User: The target is a bacterial cyclic nucleotide-binding domain-containing protein.

Target sequence: MLANHDTDLASRLRDIGLFGGLPDEVLRMLAGSLEVQDLEPGHVIFREGESGRDMFVLLDGEIEVLKRSKRNLEARVAVLGPNDWFGEMSILDVMPRSATVQAISPSRVLRISAHDLDTLYRRDLKAYSLLVLNIAREMSRRLRVADGLLADFVANMLDEYMRPRMPPRRA

Starting binder: DYYEEFYDRNGNRISEDEFNYRARRTRRVIEVYVDDDDDDDSEDARLALRLEFLAFALFAFIFFPPGGGDDDDVVFLVRRRRRR

Modelled complex:
Amino acid sequence: MLANHDTDLASRLRDIGLFGGLPDEVLRMLAGSLEVQDLEPGHVIFREGESGRDMFVLLDGEIEVLKRSKRNLEARVAVLGPNDWFGEMSILDVMPRSATVQAISPSRVLRISAHDLDTLYRRDLKAYSLLVLNIAREMSRRLRVADGLLADFVANMLDEYMRPRMPPRRA
Amino acid sequence: DYYEEFYDRNGNRISEDEFNYRARRTRRVIEVYVDDDDDDDSEDARLALRLEFLAFALFAFIFFPPGGGDDDDVVFLVRRRRRR
Repeated sequence: MLANHDTDLASRLRDIGLFGGLPDEVLRMLAGSLEVQDLEPGHVIFREGESGRDMFVLLDGEIEVLKRSKRNLEARVAVLGPNDWFGEMSILDVMPRSATVQAISPSRVLRISAHDLDTLYRRDLKAYSLLVLNIAREMSRRLRVADGLLADFVANMLDEYMRPRMPPRRA
Repeated sequence: DYYEEFYDRNGNRISEDEFNYRARRTRRVIEVYVDDDDDDDSEDARLALRLEFLAFALFAFIFFPPGGGDDDDVVFLVRRRRRR
């Protein structure tokens, strides 16, 4: 069944990097076939450790990501906003969910299952390939950012540890 | 019966208003939740917390990066729940 606002949704998808470069007819097909979910605040999309074969795109609202460390310390590690996507690693790597993800505010998400990706692969291999390339480009960017973050952290720690003492007031 | 205390990445106490201001300026926020315990503020405990911040930040940017603001600084905050 097509949504009441397929043209509006297809136009909305054009602004999302995951769908970058896809022709308008592909965007309209995705808008008509992919599930849209309206979430209330506090709704848990998935919990850390669960199995899942779907990924999500945040169309509107706010979603928080909660992670527990191996030392059982809990943190909110991210707040996602419109155009962000998540959950793709469970499709790419077939791994358990690595964090808990839940809505903070009224939110709307687009769900992309492994089945939806297989359908796209069979119907339009060029569009599928571009989608996978967009994910790969994002992963490359993430690696560059993570490398810089690690380098900065190490440099700051070494500077603090090796910081010269204040000069003695008296020799 | 609980109340909350708020801290920056260096362990400096900040007001709830300052905490909320920093937390809302960017989506690049790592907020660690700490329950009340009697652990000391030793250098080892501070180092361990900073390493946990690094681990959380690396995880967030690799697996759940917020879109946009790649050049924004990461803000690290601590919310400590205290028991009366």

Advisor: Every structure and change in binding described here is a computed prediction, with no measurement behind it.

User: What happens with binder Val32 to Tyr and Val34 to Ile?

Advisor: This variant scores far below the starting design, which remains the parent. Both valines sit in the binder's second strand, where Val32 rests against target Leu73 and Ala75 and Val34 grazes Leu73. Larger side chains may crowd this spot, but the variant cannot be placed reliably on the target, and neither mutation can be blamed alone.

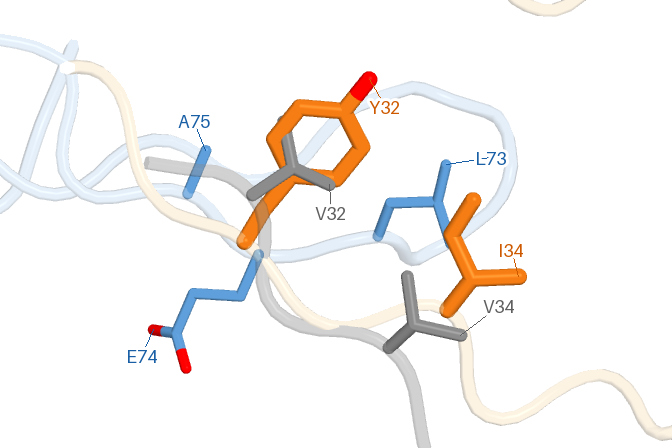
Val32 to Tyr and Val34 to Ile, with old side chains gray, new ones orange, and target Leu73, Glu74 and Ala75 blue. Each close-up shows one of several predicted models, with close polar atoms joined by dashes; the text counts only contacts that most of the models share.

User: What about Phe63 to His?

Advisor: The mutation is predicted to be neutral and is not kept. At the end of the binder's second helix, either ring lies against target Met89. Histidine adds a hydrogen bond to target Ser98 and a backbone one to Arg142, perhaps only repaying the cost of burying a polar group.

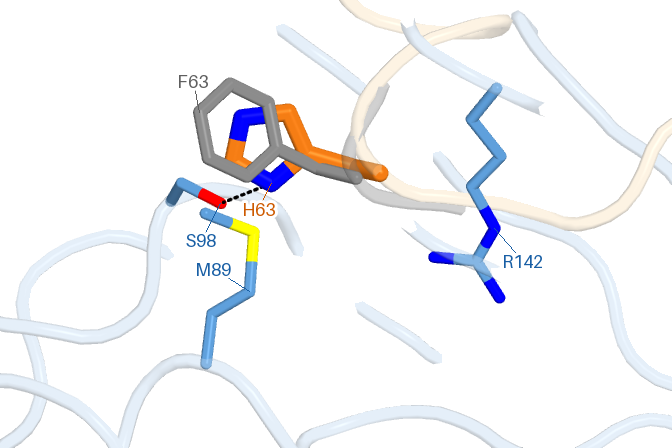
Phe63 to His, with target Met89, Ser98 and Arg142.

User: And Arg27 to Tyr?

Advisor: It is predicted to improve binding, and this variant becomes the parent. The loop arginine only brushes target Val79, Leu80 and Gly81, and tyrosine makes no lasting contact, so the benefit seems indirect. Binder Arg9 gains a salt bridge to target Asp152, binder Asn10 meets target Asn156, and binder Arg28 no longer sits near the like charge of target Arg141.

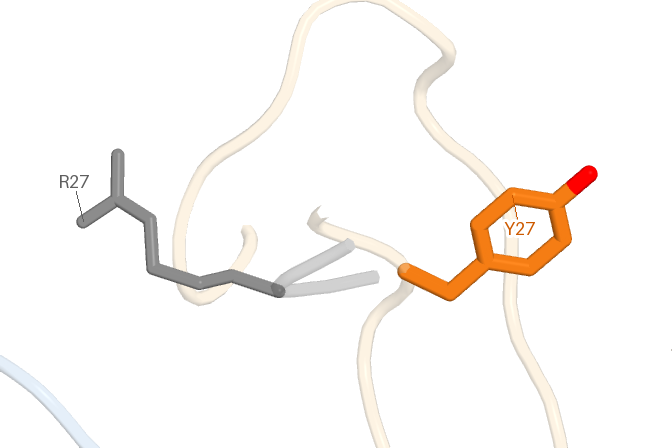
Arg27 to Tyr, with the old binder overlaid on the new pose and no target residue near enough to draw.

User: How do Val29 to Ala and Glu52 to Asp fare?

Advisor: The pair is predicted to be strongly deleterious and is dropped. Strand position 29 has little target contact either way. In the helix, Asp52 keeps glutamate's interactions with target Ser69, Arg71 and Leu73, so local contacts do not explain the result. Elsewhere, binder Arg9 and Asn10 lose their new partners, which may contribute.

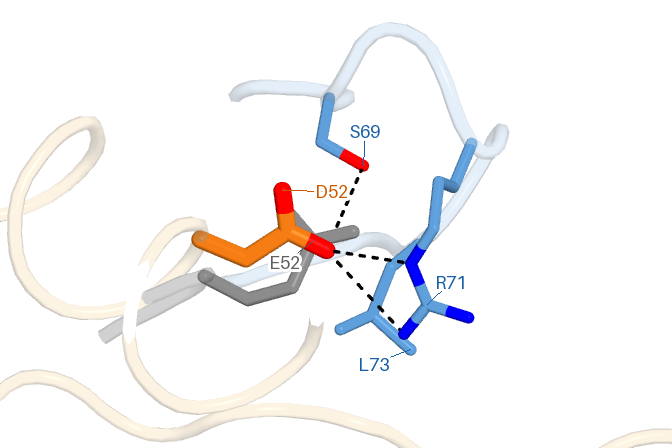
Glu52 to Asp, with target Ser69, Arg71 and Leu73.

User: What does Arg9 to Glu do?

Advisor: The variant is predicted to bind far worse, so arginine stays. From its loop, Arg9 leans on target Leu149 and pairs with Asp152, whereas glutamate holds no stable contact. Repulsion from that aspartate probably displaces the loop, and binder Asn10 and Arg50 also let go of target Asn156.

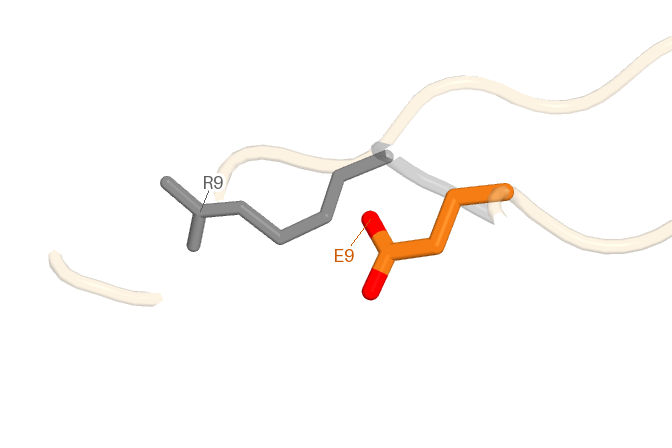
Arg9 to Glu, with the old binder superimposed on the new pose and no target residue within drawing range.

User: What about Leu47 to Phe with Asp72 to Leu?

Advisor: Together they score about level with the parent, and neither is carried forward. On the binder's helix, Phe47 touches target Met157 as leucine does. Loop residue 72 gives up its contact with target Val145, which suggests that contact matters little, unless the two mutations offset each other.

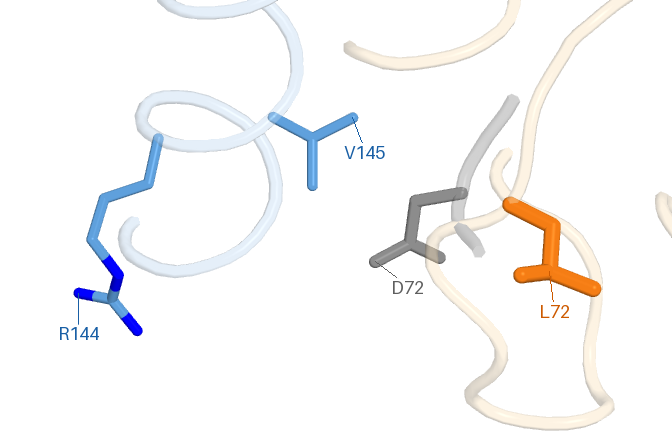
Asp72 to Leu, with target Arg144 and Val145.

User: And Ile30 to Gln?

Advisor: This is predicted to impair binding severely, so the parent stands. Ile30, in the binder's second strand, nestles against target Val77. Glutamine still touches that valine and adds a hydrogen bond to its backbone, but a flexible amide seems a poor substitute for isoleucine's branched, nonpolar shape.

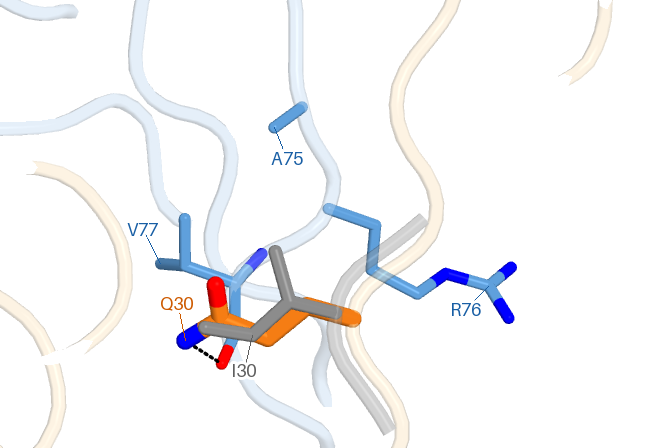
Ile30 to Gln, with target Ala75, Arg76 and Val77.

User: How does Phe61 to Asn compare?

Advisor: It scores below the parent and is set aside. The ring extends from the binder's helix across target Val145 and Leu149. Asparagine keeps the Val145 contact and hydrogen-bonds to the backbone of target Arg142, but loses Leu149. A polar group probably suits this hydrophobic helix face poorly.

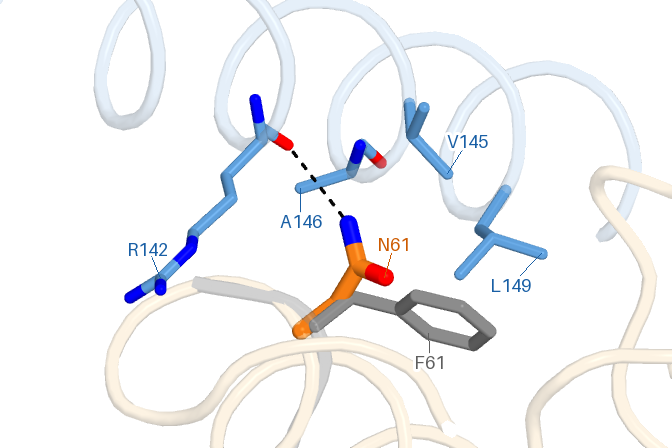
Phe61 to Asn, with target Arg142, Val145, Ala146 and Leu149.

User: What about Phe64 to Tyr?

Advisor: Predicted binding is essentially unchanged, and phenylalanine stays. This loop residue occupies a pocket lined by target Val65, Leu80, Phe86, Ala99 and Val101. Tyrosine retains all but Leu80, so the pocket appears to tolerate a hydroxyl without rewarding it.

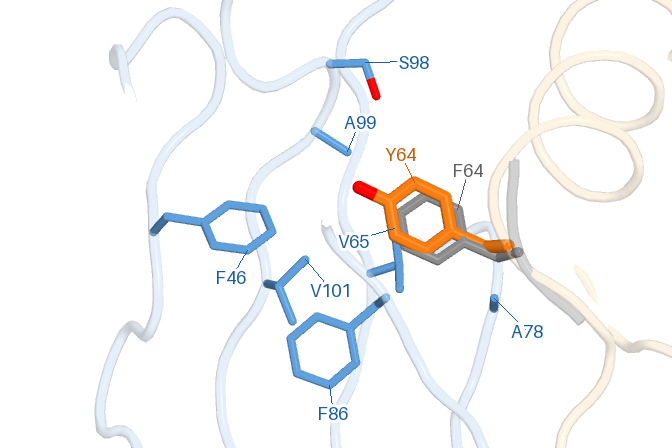
Phe64 to Tyr, with target residues including Val65, Phe86, Ala99 and Val101.

User: And Leu47 to Tyr?

Advisor: The mutation is predicted to be deleterious and is not adopted. Both side chains touch target Met157, but binder Arg50 loses its hydrogen bond to target Asn156. Since phenylalanine appears tolerated here in the earlier pair, the hydroxyl may be more troublesome than the ring.

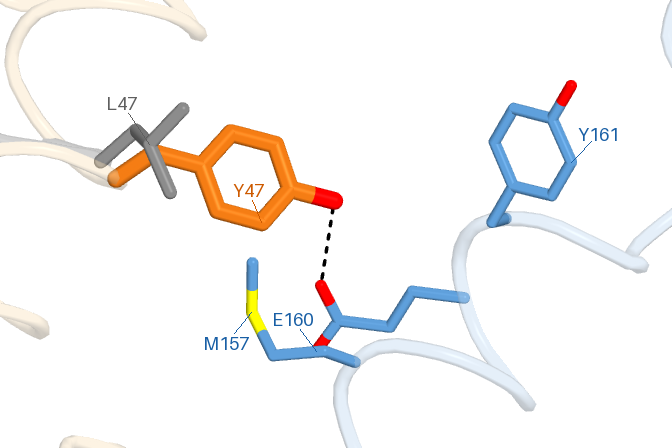
Leu47 to Tyr, with target Met157, Glu160 and Tyr161.

User: What comes of Ile30 to Leu with Arg50 to Gln?

Advisor: This variant scores far below the parent and is discarded. Leu30 still meets target Val77. On the helix, Gln50 stays against target Phe153 but lacks arginine's hydrogen bond to Asn156 and salt bridge to Glu160. Those losses are a plausible cause, though altered branching at position 30 could matter too.

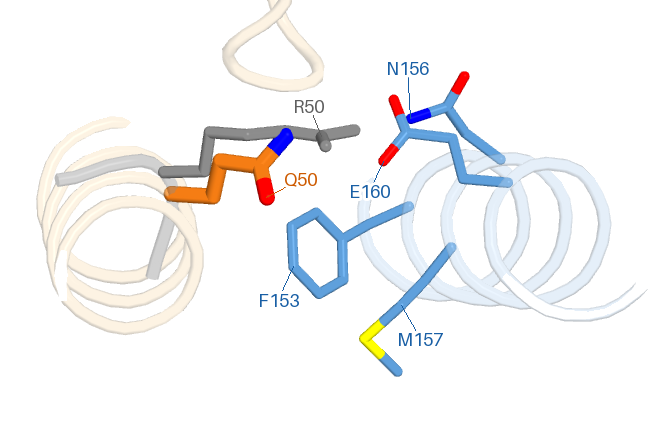
Arg50 to Gln, with target Phe153, Asn156, Met157 and Glu160.

User: How about Asn10 to Phe with Phe61 to Ala?

Advisor: The pair is predicted to be beneficial, and both mutations enter the parent. In the binder's loop, Asn10 reaches only target Asn156, while phenylalanine also covers Asp152 and Phe153. Ala61 trades target Val145 and Leu149 for Ala146 and, unlike asparagine, remains nonpolar. Broader packing at position 10 may help, but this variant cannot separate the two effects.

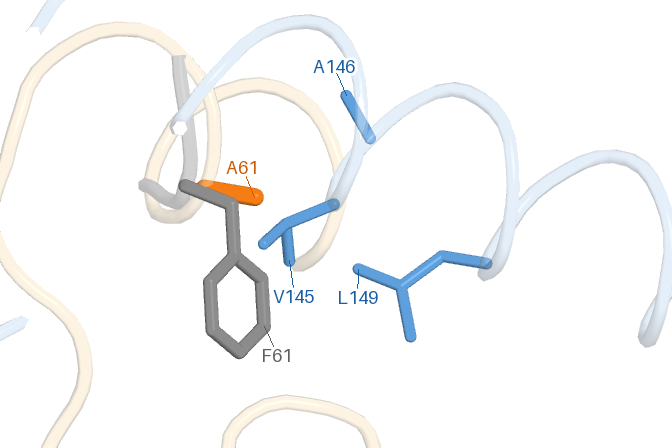
Phe61 to Ala, with target Val145, Ala146 and Leu149.

User: What does Tyr27 to Arg do in this parent?

Advisor: The variant is predicted to bind better and becomes the parent. Where tyrosine has no stable partner, arginine now forms a salt bridge with target Asp84 and a hydrogen bond to the backbone of Val79. It makes neither in the starting design, so the mutations at 10 and 61 may have changed how this loop meets the target.

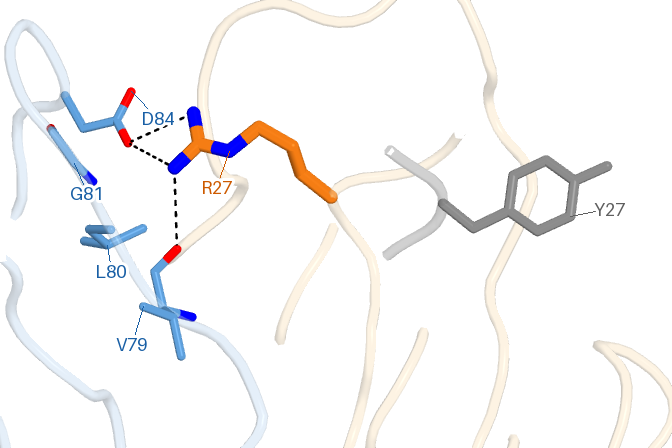
Tyr27 to Arg, with the old binder overlaid on the new pose beside target Val79, Leu80, Gly81 and Asp84.

User: And Arg27 to Ile?

Advisor: That is predicted to impair binding, so Arg27 is retained. Isoleucine's side chain can form neither polar link and finds no lasting contact. Binder Ile62 also loses its backbone hydrogen bond to target Arg142. As with tyrosine, an uncharged residue seems to serve this background less well.

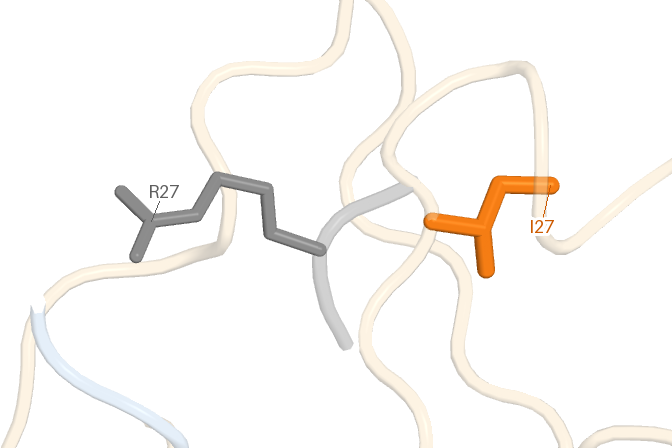
Arg27 to Ile, with the old binder superimposed on the new pose and no target residue close enough to show.

User: What about Phe10 to Ile?

Advisor: It scores below the parent, which keeps Phe10. Isoleucine still touches target Asp152 and Asn156 but no longer reaches Phe153, suggesting that contact between the two aromatic rings is useful.

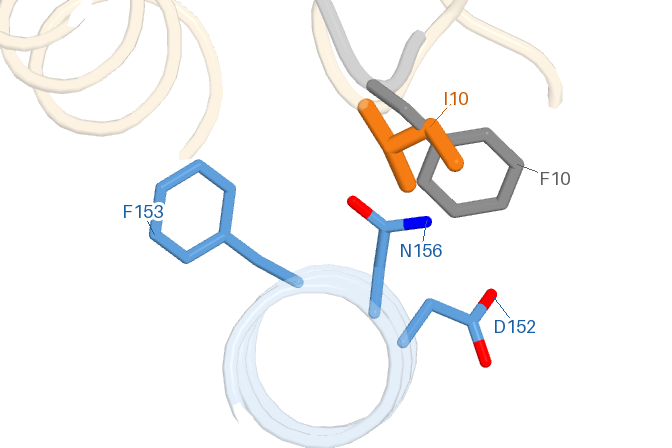
Phe10 to Ile, with target Asp152, Phe153 and Asn156.

User: And Tyr33 to Arg?

Advisor: The mutation is predicted to be neutral, leaving the parent unchanged. Arginine loses tyrosine's packing against target Glu74, Ala75 and Arg76 but preserves the main-chain hydrogen bond with Glu74. Strand pairing may matter more here than the side chain.

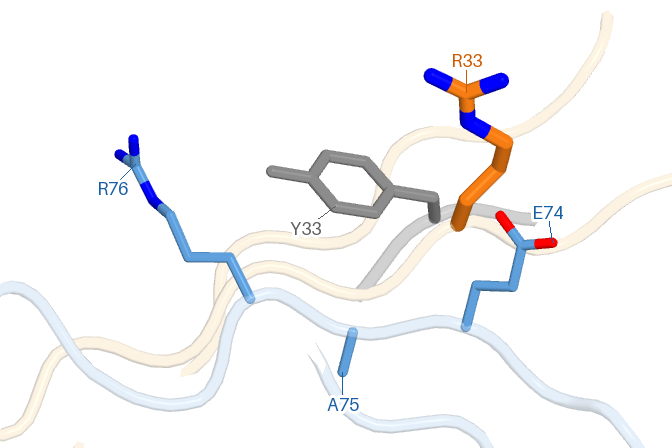
Tyr33 to Arg, with target Glu74, Ala75 and Arg76.

User: Which design is best overall, and what does this target want?

Advisor: The best carries Asn10 to Phe and Phe61 to Ala, with position 27 back at arginine, and is predicted to bind far better than the start. Its interface is modelled with confidence.

Final binder: DYYEEFYDRFGNRISEDEFNYRARRTRRVIEVYVDDDDDDDSEDARLALRLEFLAFALFAAIFFPPGGGDDDDVVFLVRRRRRR

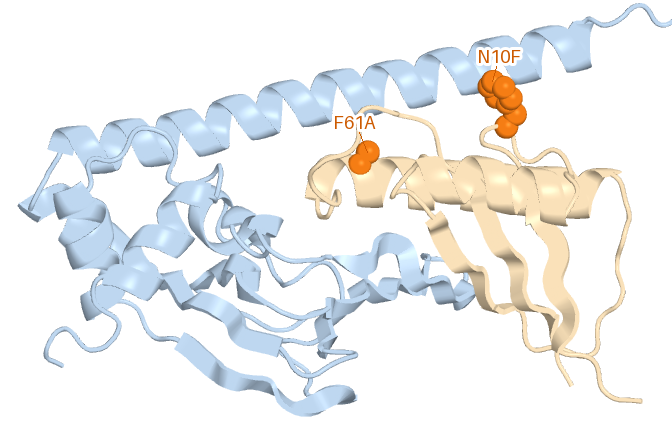
The final complex, with the target pale blue, the binder pale orange and side chains that differ from the start as orange spheres.

The predictions favor a hydrophobic center. Binder Leu51, Leu54 and Leu58 line the target helix bearing Ala146, Leu150 and Phe153, while binder Phe56 and Phe59 cover target Lys67 and Val77, though no variant tests these positions. The variants support isoleucine at binder position 30 against target Val77 and phenylalanine at 10 against target Phe153, with alanine at 61 in the same design. Either tested ring serves at 63 and at 64, and position 33 accepts arginine with its backbone pairing intact.

Around that center, the predictions favor binder arginines facing target acids: Arg9 with Asp152, probably Arg50 with Glu160, and Arg27 with Asp84 when the pose allows. They disfavor reversing the charge at 9, polar amides at 30 or 61, and tyrosine at 47. Enlarging 32 and 34 together, or shortening 29 and 52 together, also scores poorly. On this target's hydrophobic surfaces, an added hydrogen bond is not enough to improve predicted binding.